Mutating a minibinder against a Flavobacterium sigma factor

The target is an RNA polymerase sigma factor from an unclassified Flavobacterium, possibly just one domain of the protein. The site is mostly helical and offers two hydrophobic patches, along with a stretch of charged residues.

Target sequence: MEINPIKNVCDDKIFKLLFSKHYKLLRNYLKYRFNDVDIADEFAQNAFLILWENCGKIKPIQAKKFLFTTSYRLVLNHYRRNKIDKRHKEQLIYNEIDFKTPDILFDENELNLKIYAAIKALPEKQRIVFMMNRFENQTYKDISEVLQISEKSVEKRMQRALINLRTVLK

Starting binder, 76 residues: MSEELFEYLETLTPEERQKFKQELKKEFDKNIKEDVDKYLKKHGPPSMKEWMRTNMYFHRKYDKIQEKIFLAFLLR

The two are predicted to dock like this:
């Protein structure tokens, strides 16, 4: 077996390319699955740090699957370990590093808040598929590969999500 | 201003909406890169961890903006 330098995740340029390709989807997948932005940010970061620490053992083509599998396990282990300490964890979440950017050009409105609430009220399986398709521009095939389910299941979950959202939002 | 944007977006075909979404994501990706570069230049050469955290911060900010805009398209 030969080692190919192009396959080396330890090269800064290769690692940064993998980050640019996979970070947003990974982070948003975790956000949609666990309905928690702070958990998503933390464990997407941790998954990339683990990829970096193991960069000699993981080929670039394997990185996406490694990141999704690793981050999902980290979140599950976190919830399992902290099941008793939920109240304590909620207080710690409010501590953030403040990096300022200019605010957005658009005002918030009550329709957007109503839509957000409806999306958050979706069953987990429906919410994941809906958000990956509509916000992350993932095809049903892309979603089926990430979630390890059939494209038919993705289509069904999407249909159910649309029905639920239309019922609530009329 | 946001009401005017919402009304404009409602006039678009599905193909035009998809093109708008793609162009907006491209613009946001560009803005994230520029903001990251500006911040990191100010604070000296970053470790990989610092580079990632800075990218993640700006991704979170622009994700919030993108979500508000894309909500107009969710059911149409």
């Amino acid at each position: 077996m030969e080692i190919n330098p192009i396959k080396n995740v330890c090269d800064d340029k290769i690692f940064k390319l993998l980050f640019s390709k996979h970070y947003k989807l990974l982070r948003n997948y975790l956000k949609y699955r666990f309905n928690d932005v702070d958990i998503a940010d933390e464990f997407a970061q941790n998954a990339f740090l683990i990829l970096w620490e193991n960069c000699g053992k993981i080929k670039p083509i394997q990185a996406k699957k490694f990141l999704f599998t690793t981050s999902y396990r980290l979140v599950l282990n976190h919830y399992r370990r902290n099941k008793i300490d939920k109240r304590h964890k909620e207080q710690l979440i409010y501590n953030e590093i403040d990096f300022k950017t200019p605010d957005i050009l658009f005002d918030e409105n009550e329709l957007n808040l109503k839509i957000y609430a409806a999306i958050k009220a979706l069953p987990e399986k429906q919410r994941i598929v809906f958000m990956m398709n509509r916000f992350e521009n993932q095809t049903y095939k892309d979603i089926s590969e990430v979630l390890q389910i059939s494209e038919k299941s993705v289509e069904k979950r999407m249909q159910r999500a649309l029905i639920n959202l239309r019922t609530v939002l009329k | 201003m946001s009401e005017e944007l919402f009304e404009y977006l409602e006039t678009l075909t599905p193909e035009e909406r998809q093109k708008f979404k793609q162009e907006l994501k491209k613009e946001f990706d560009k803005n994230i890169k520029e903001d990251v570069d500006k911040y990191l230049k100010k604070h000296g050469p970053p470790s990989m961890k610092e580079w990632m955290r800075t990218n993640m911060y700006f991704h979170r900010k622009y994700d919030k903006i993108q979500e508000k805009i894309f909500l107009a398209f969710l059911l149409r």

The binder's third helix lay across the target patch around F15, F19 and Y23, then passed the target's K24, R27 and K31. The end of that helix and the following loop reached the second patch, around the target's F130, F135 and L165. All structures and binding outcomes here are predictions, with no experimental measurements behind them. Each mutant was made from the running best, initially the starting binder, and compared with it.

The first mutant was K49L, in the binder's third helix, where the lysine packed against the target's L49. This binder was predicted to bind about as strongly as the running best, and the mutation was not kept. The new leucine only grazed the target's L49, so a more hydrophobic side chain apparently found little extra surface to bury.

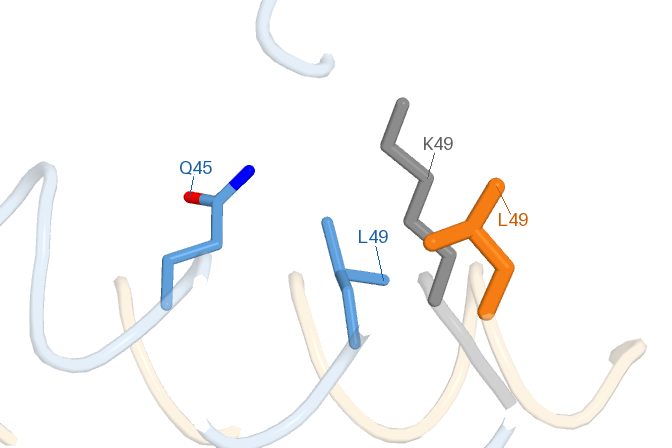
K49L beside the target's Q45 and L49, with the old side chain in gray, the new one in orange and target residues in blue. These views use one predicted model apiece and draw its polar contacts as dashes; the discussion ignores those that don't recur across predictions.

F70L replaced a phenylalanine late in the same helix that rested on the target's F135. For predicted binding, it was inconsequential and was set aside. Leucine still packed against F135, which suggests that this contact did not need an aromatic ring.

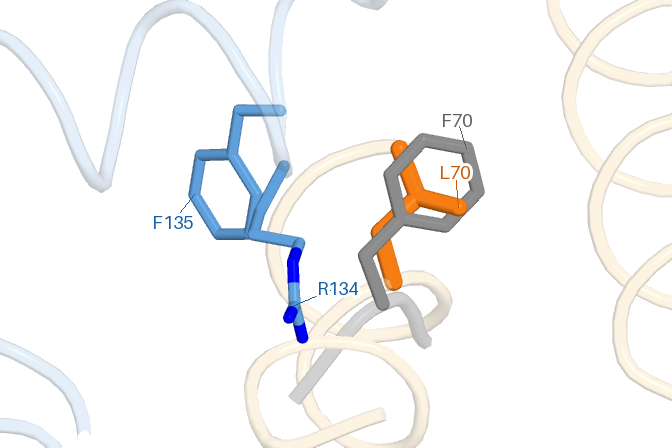
F70L with the target's R134 and F135.

Y57P changed a tyrosine in the middle of the third helix that had no lasting contact with the target. With Y57P, the binder was expected to grip the target far worse, and it was discarded. No reliable bound arrangement emerged. Proline lacks the backbone NH needed for helical hydrogen bonding, so it probably disrupted the helix that carried most of the interface.

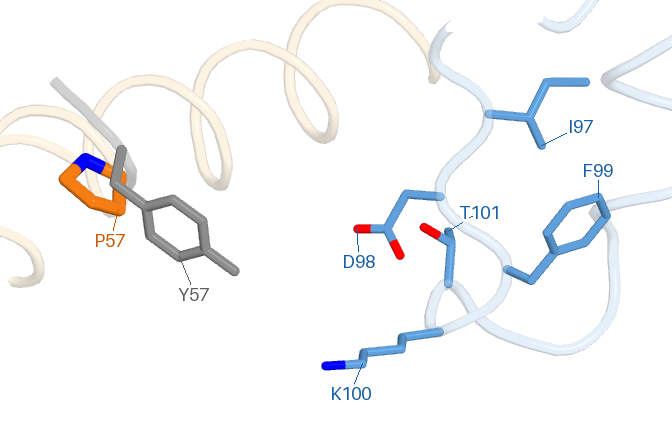
Y57P with target residues I97 through T101.

L5E put a negative charge in the binder's first helix, in place of a leucine without a consistent target contact. The mutant's modelled binding matched that of the running best, which stayed in place. Glutamate formed no steady contact either, as fits a position with little role in the interface.

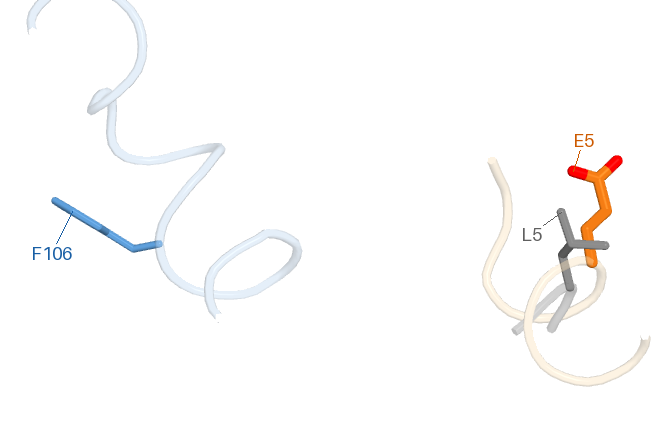
L5E with the target's F106.

M56L altered a third-helix methionine lying against the target's F19, Y23 and Q45. It proved harmful to predicted binding and was dropped. Leucine touched the same three residues, so the contacts alone did not explain the loss. The flexible, unbranched methionine may have fitted between them more comfortably.

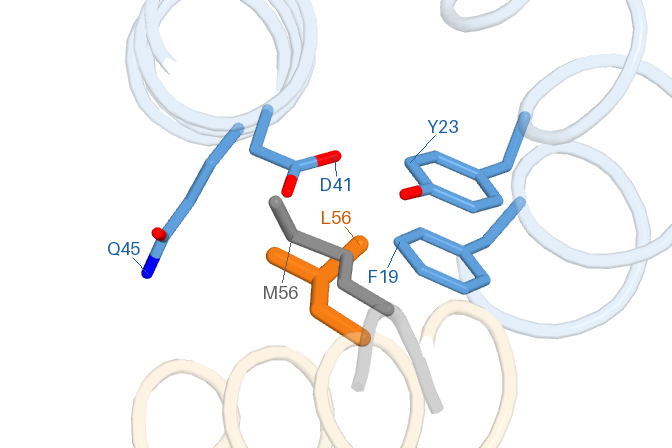
M56L with the target's F19, Y23, D41 and Q45.

R60H came one helical turn further along. The arginine formed salt bridges with the target's D38 and D41 and packed on V37, but also sat near the like charge of R27. With R60H, the computed grip was about the same, and arginine was retained. Histidine instead packed against R27 and hydrogen-bonded to it, while the binder's D63 traded a salt bridge to the target's K31 for one to K24. Relief from repulsion and the new hydrogen bond may have offset the lost attractions.

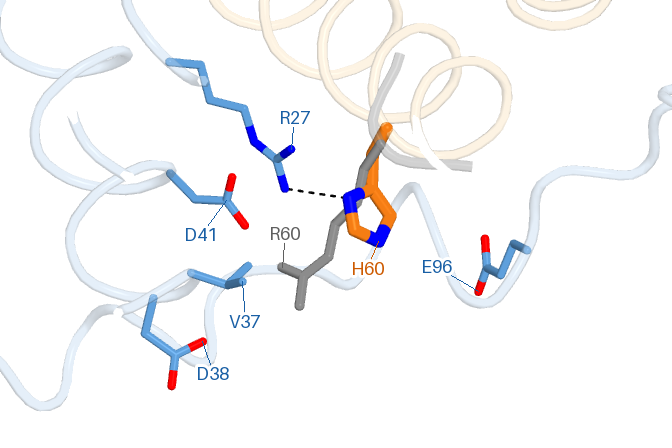
R60H with the target's R27, V37, D38, D41 and E96.

Y39H changed a second-helix tyrosine that did not regularly touch the target. This binder was predicted to bind about as strongly as the running best and was not adopted. Histidine likewise stayed out of steady contact. The salt bridge from the binder's R60 to the target's D38 disappeared, a hint that it contributed little.

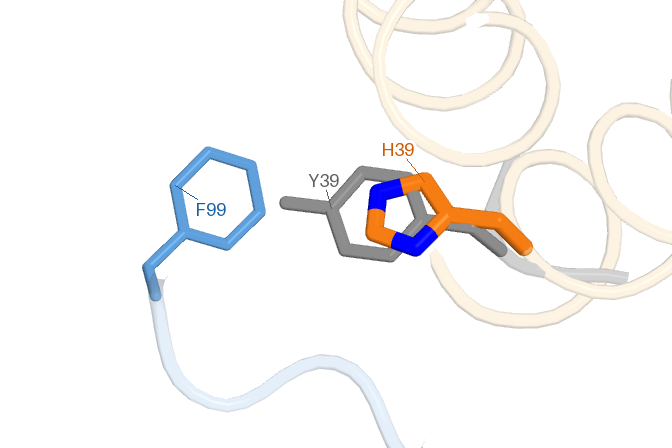
Y39H with the target's F99.

L75V shortened a leucine in the binder's terminal loop that packed against the target's L165 and L169. The change made little difference to modelled binding, so leucine stayed. Valine kept L169 and met the target's I115 in place of L165, apparently exchanging one hydrophobic contact for a comparable one.

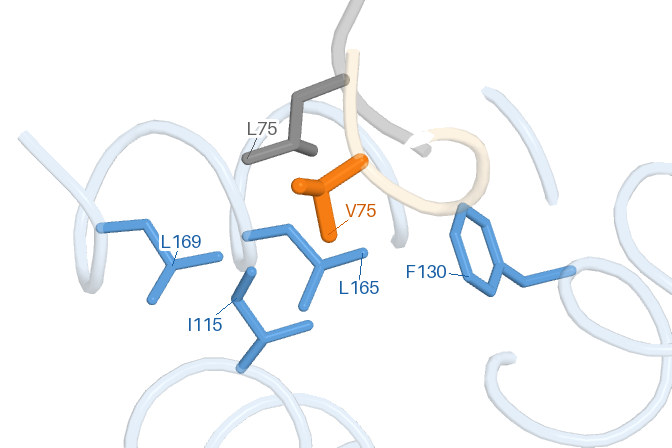
L75V with the target's I115, F130, L165 and L169.

K49V returned to the binder lysine that leaned on the target's L49. With valine there, the expected grip was about the same, and the running best stood. Valine preserved the packing contact. Since lysine, leucine and valine all fared alike, neither charge nor length seemed to matter much here.

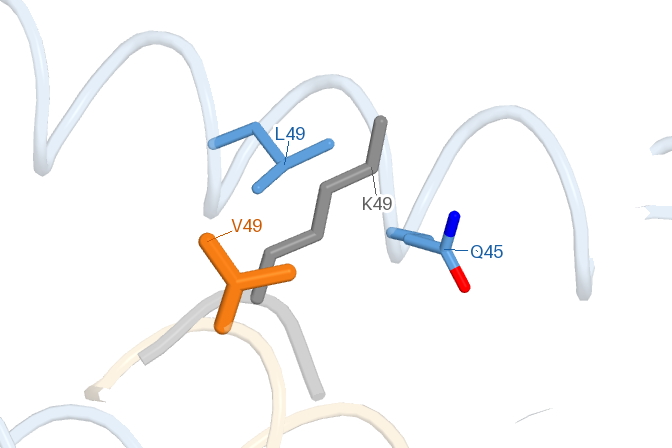
K49V with the target's Q45 and L49.

L75M offered a longer, more flexible side chain in place of the loop leucine that touched the target's L165 and L169. Predicted binding was on a par with the running best, and the mutation was left behind. Methionine packed on the target's L165 and R166, and the binder's K68 picked up the target's F106. Together with the valine result, this suggested a forgiving surface that accepted several hydrophobic shapes.

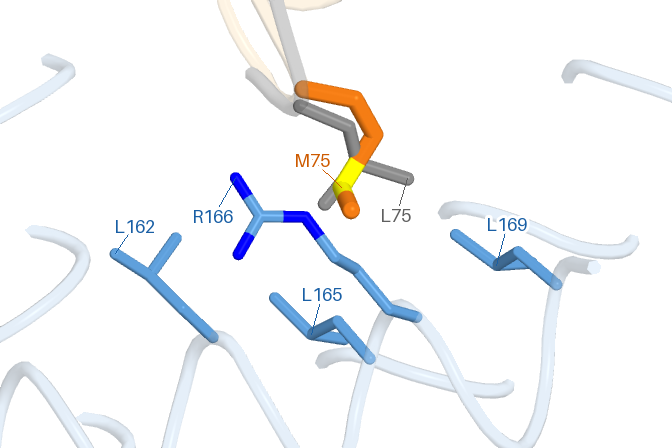
L75M with the target's L162, L165, R166 and L169.

K61A trimmed a third-helix lysine that had no steady partner on the target. For computed binding, it was inconsequential and was not carried forward. Alanine merely brushed the target's P102, and the binder's E67 and L71 lost packing on the target's F135 and Y116, respectively. The lysine probably supplied little to the interface, and alanine suits a helix well.

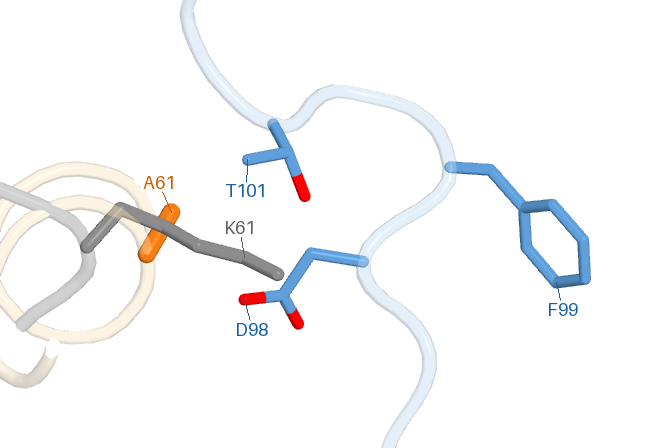
K61A with the target's D98, F99 and T101.

M52S replaced a third-helix methionine nestled among the target's F15, F19, F48 and L49. With M52S, the binder was predicted to grip the target far worse, and methionine was kept. Serine made only glancing contact with F15 and F19, and distant contacts also went, including the backbone hydrogen bond from the binder's L74 to the target's R134. A small polar side chain likely left the hydrophobic pocket unfilled, removing an anchor for the helix.

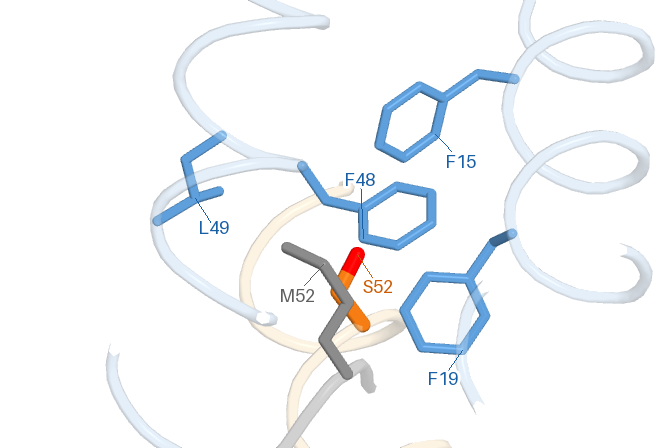
M52S with the target's F15, F19, F48 and L49.

Q66E gave a negative charge to a third-helix position where glutamine hydrogen-bonded to the target's K24. This binder was predicted to bind more strongly than the running best and took its place. Glutamate formed a salt bridge with K24 and packed on the target's F135. The pose also shifted: the binder's K21 moved its hydrogen bond from the target's R134 backbone to that of F135, and the binder's M1 and L74 reached the target's F106 and M131, respectively. The binder's E67 and F70 each lost a packing contact. Adding a complementary charge with almost no change in size was the likely benefit, though the shift may have contributed.

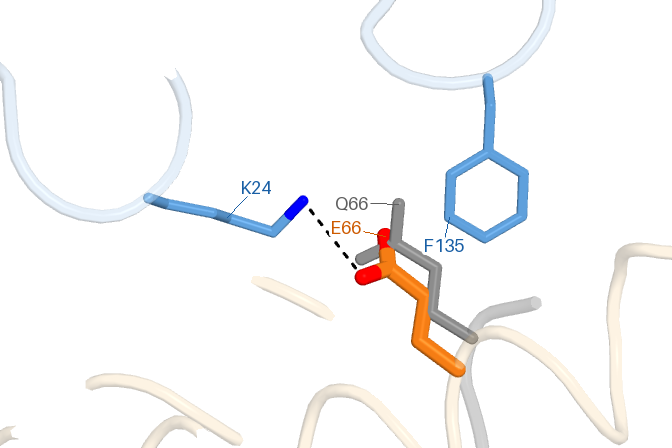
Q66E with the target's K24 and F135.

H59N, made on the Q66E background, replaced a third-helix histidine that packed against the target's Y23. It was harmful to modelled binding and was not retained. Asparagine still touched Y23, but the pose moved, the binder's K21 returned to the target's R134 backbone, and the binder's D63 lost its hydrogen bond to the target's N28. A small amide may have supported the tyrosine less well than the histidine ring did.

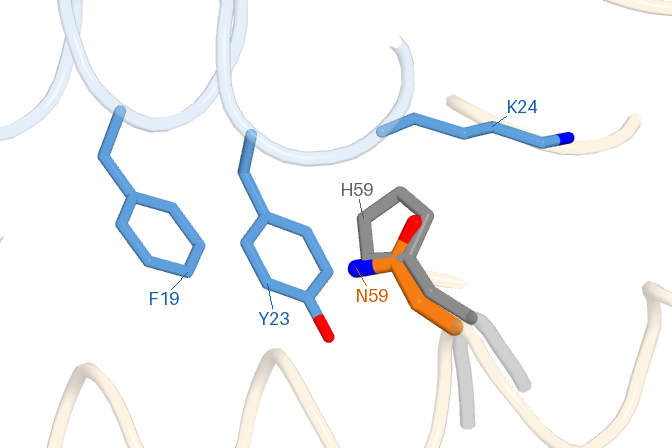
H59N with the target's F19, Y23 and K24.

A72P, also added to Q66E, changed an alanine in the loop just past the third helix that lightly touched the target's L111, N112 and I115. With A72P, the binder was expected to grip the target better, and it became the running best. Proline packed against N112, although the binder's M1 left the target's F106 and the binder's D63 lost its salt bridge to the target's K31. Beyond the helix, proline's rigidity may have held the loop in a shape suited to the site, whereas at binder position 57 it had interrupted a helix.

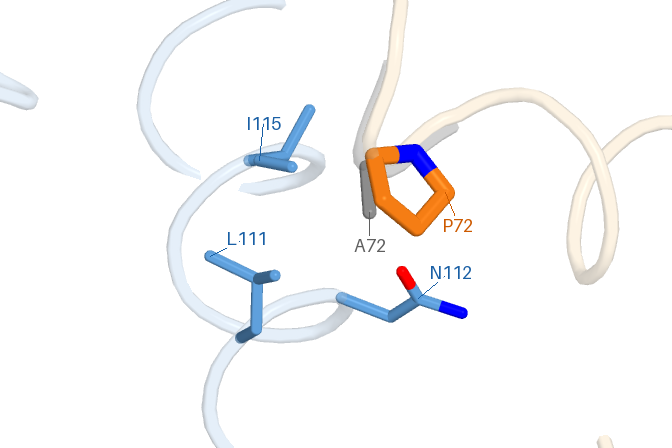
A72P with the target's L111, N112 and I115.

The best design overall was Q66E+A72P, with stronger predicted binding than the starting binder and a confidently modelled interface.

Final sequence: MSEELFEYLETLTPEERQKFKQELKKEFDKNIKEDVDKYLKKHGPPSMKEWMRTNMYFHRKYDKIEEKIFLPFLLR

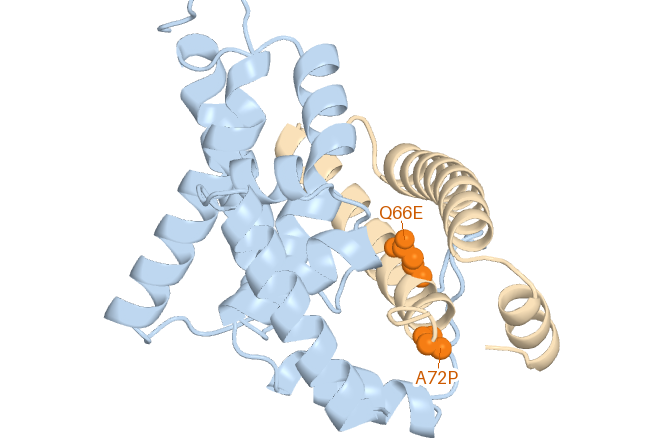
The final complex, with the target in pale blue, the binder in pale orange and the side chains that differ from the start as orange spheres.

For this target, the predictions favor a continuous binder helix with a large hydrophobic side chain at position 52, filling the pocket formed by the target's F15, F19, F48 and L49. Near the target's Y23, they favor methionine over leucine at binder position 56 and histidine over asparagine at 59. The binder's M48 and W51 also packed into this first patch, but were not tested.

Opposite the target's basic stretch, the predictions favor acidic side chains, most clearly glutamate at binder position 66 facing K24. The binder's D63 and E67 ended up paired with the target's R27 and K31, though neither was varied. At the second patch, the models favor proline at binder position 72 against the target's N112, with the untested L71 and L74 supplying hydrophobic packing nearby.

Binder positions 70 and 75 accepted other hydrophobic residues, and 5, 39, 49, 60 and 61 tolerated the substitutions tried, all without a predicted gain. The changes to avoid, by these predictions, are above all a small polar residue in the methionine pocket and a proline in the middle of the binding helix, even at a position that makes no steady contact with the target.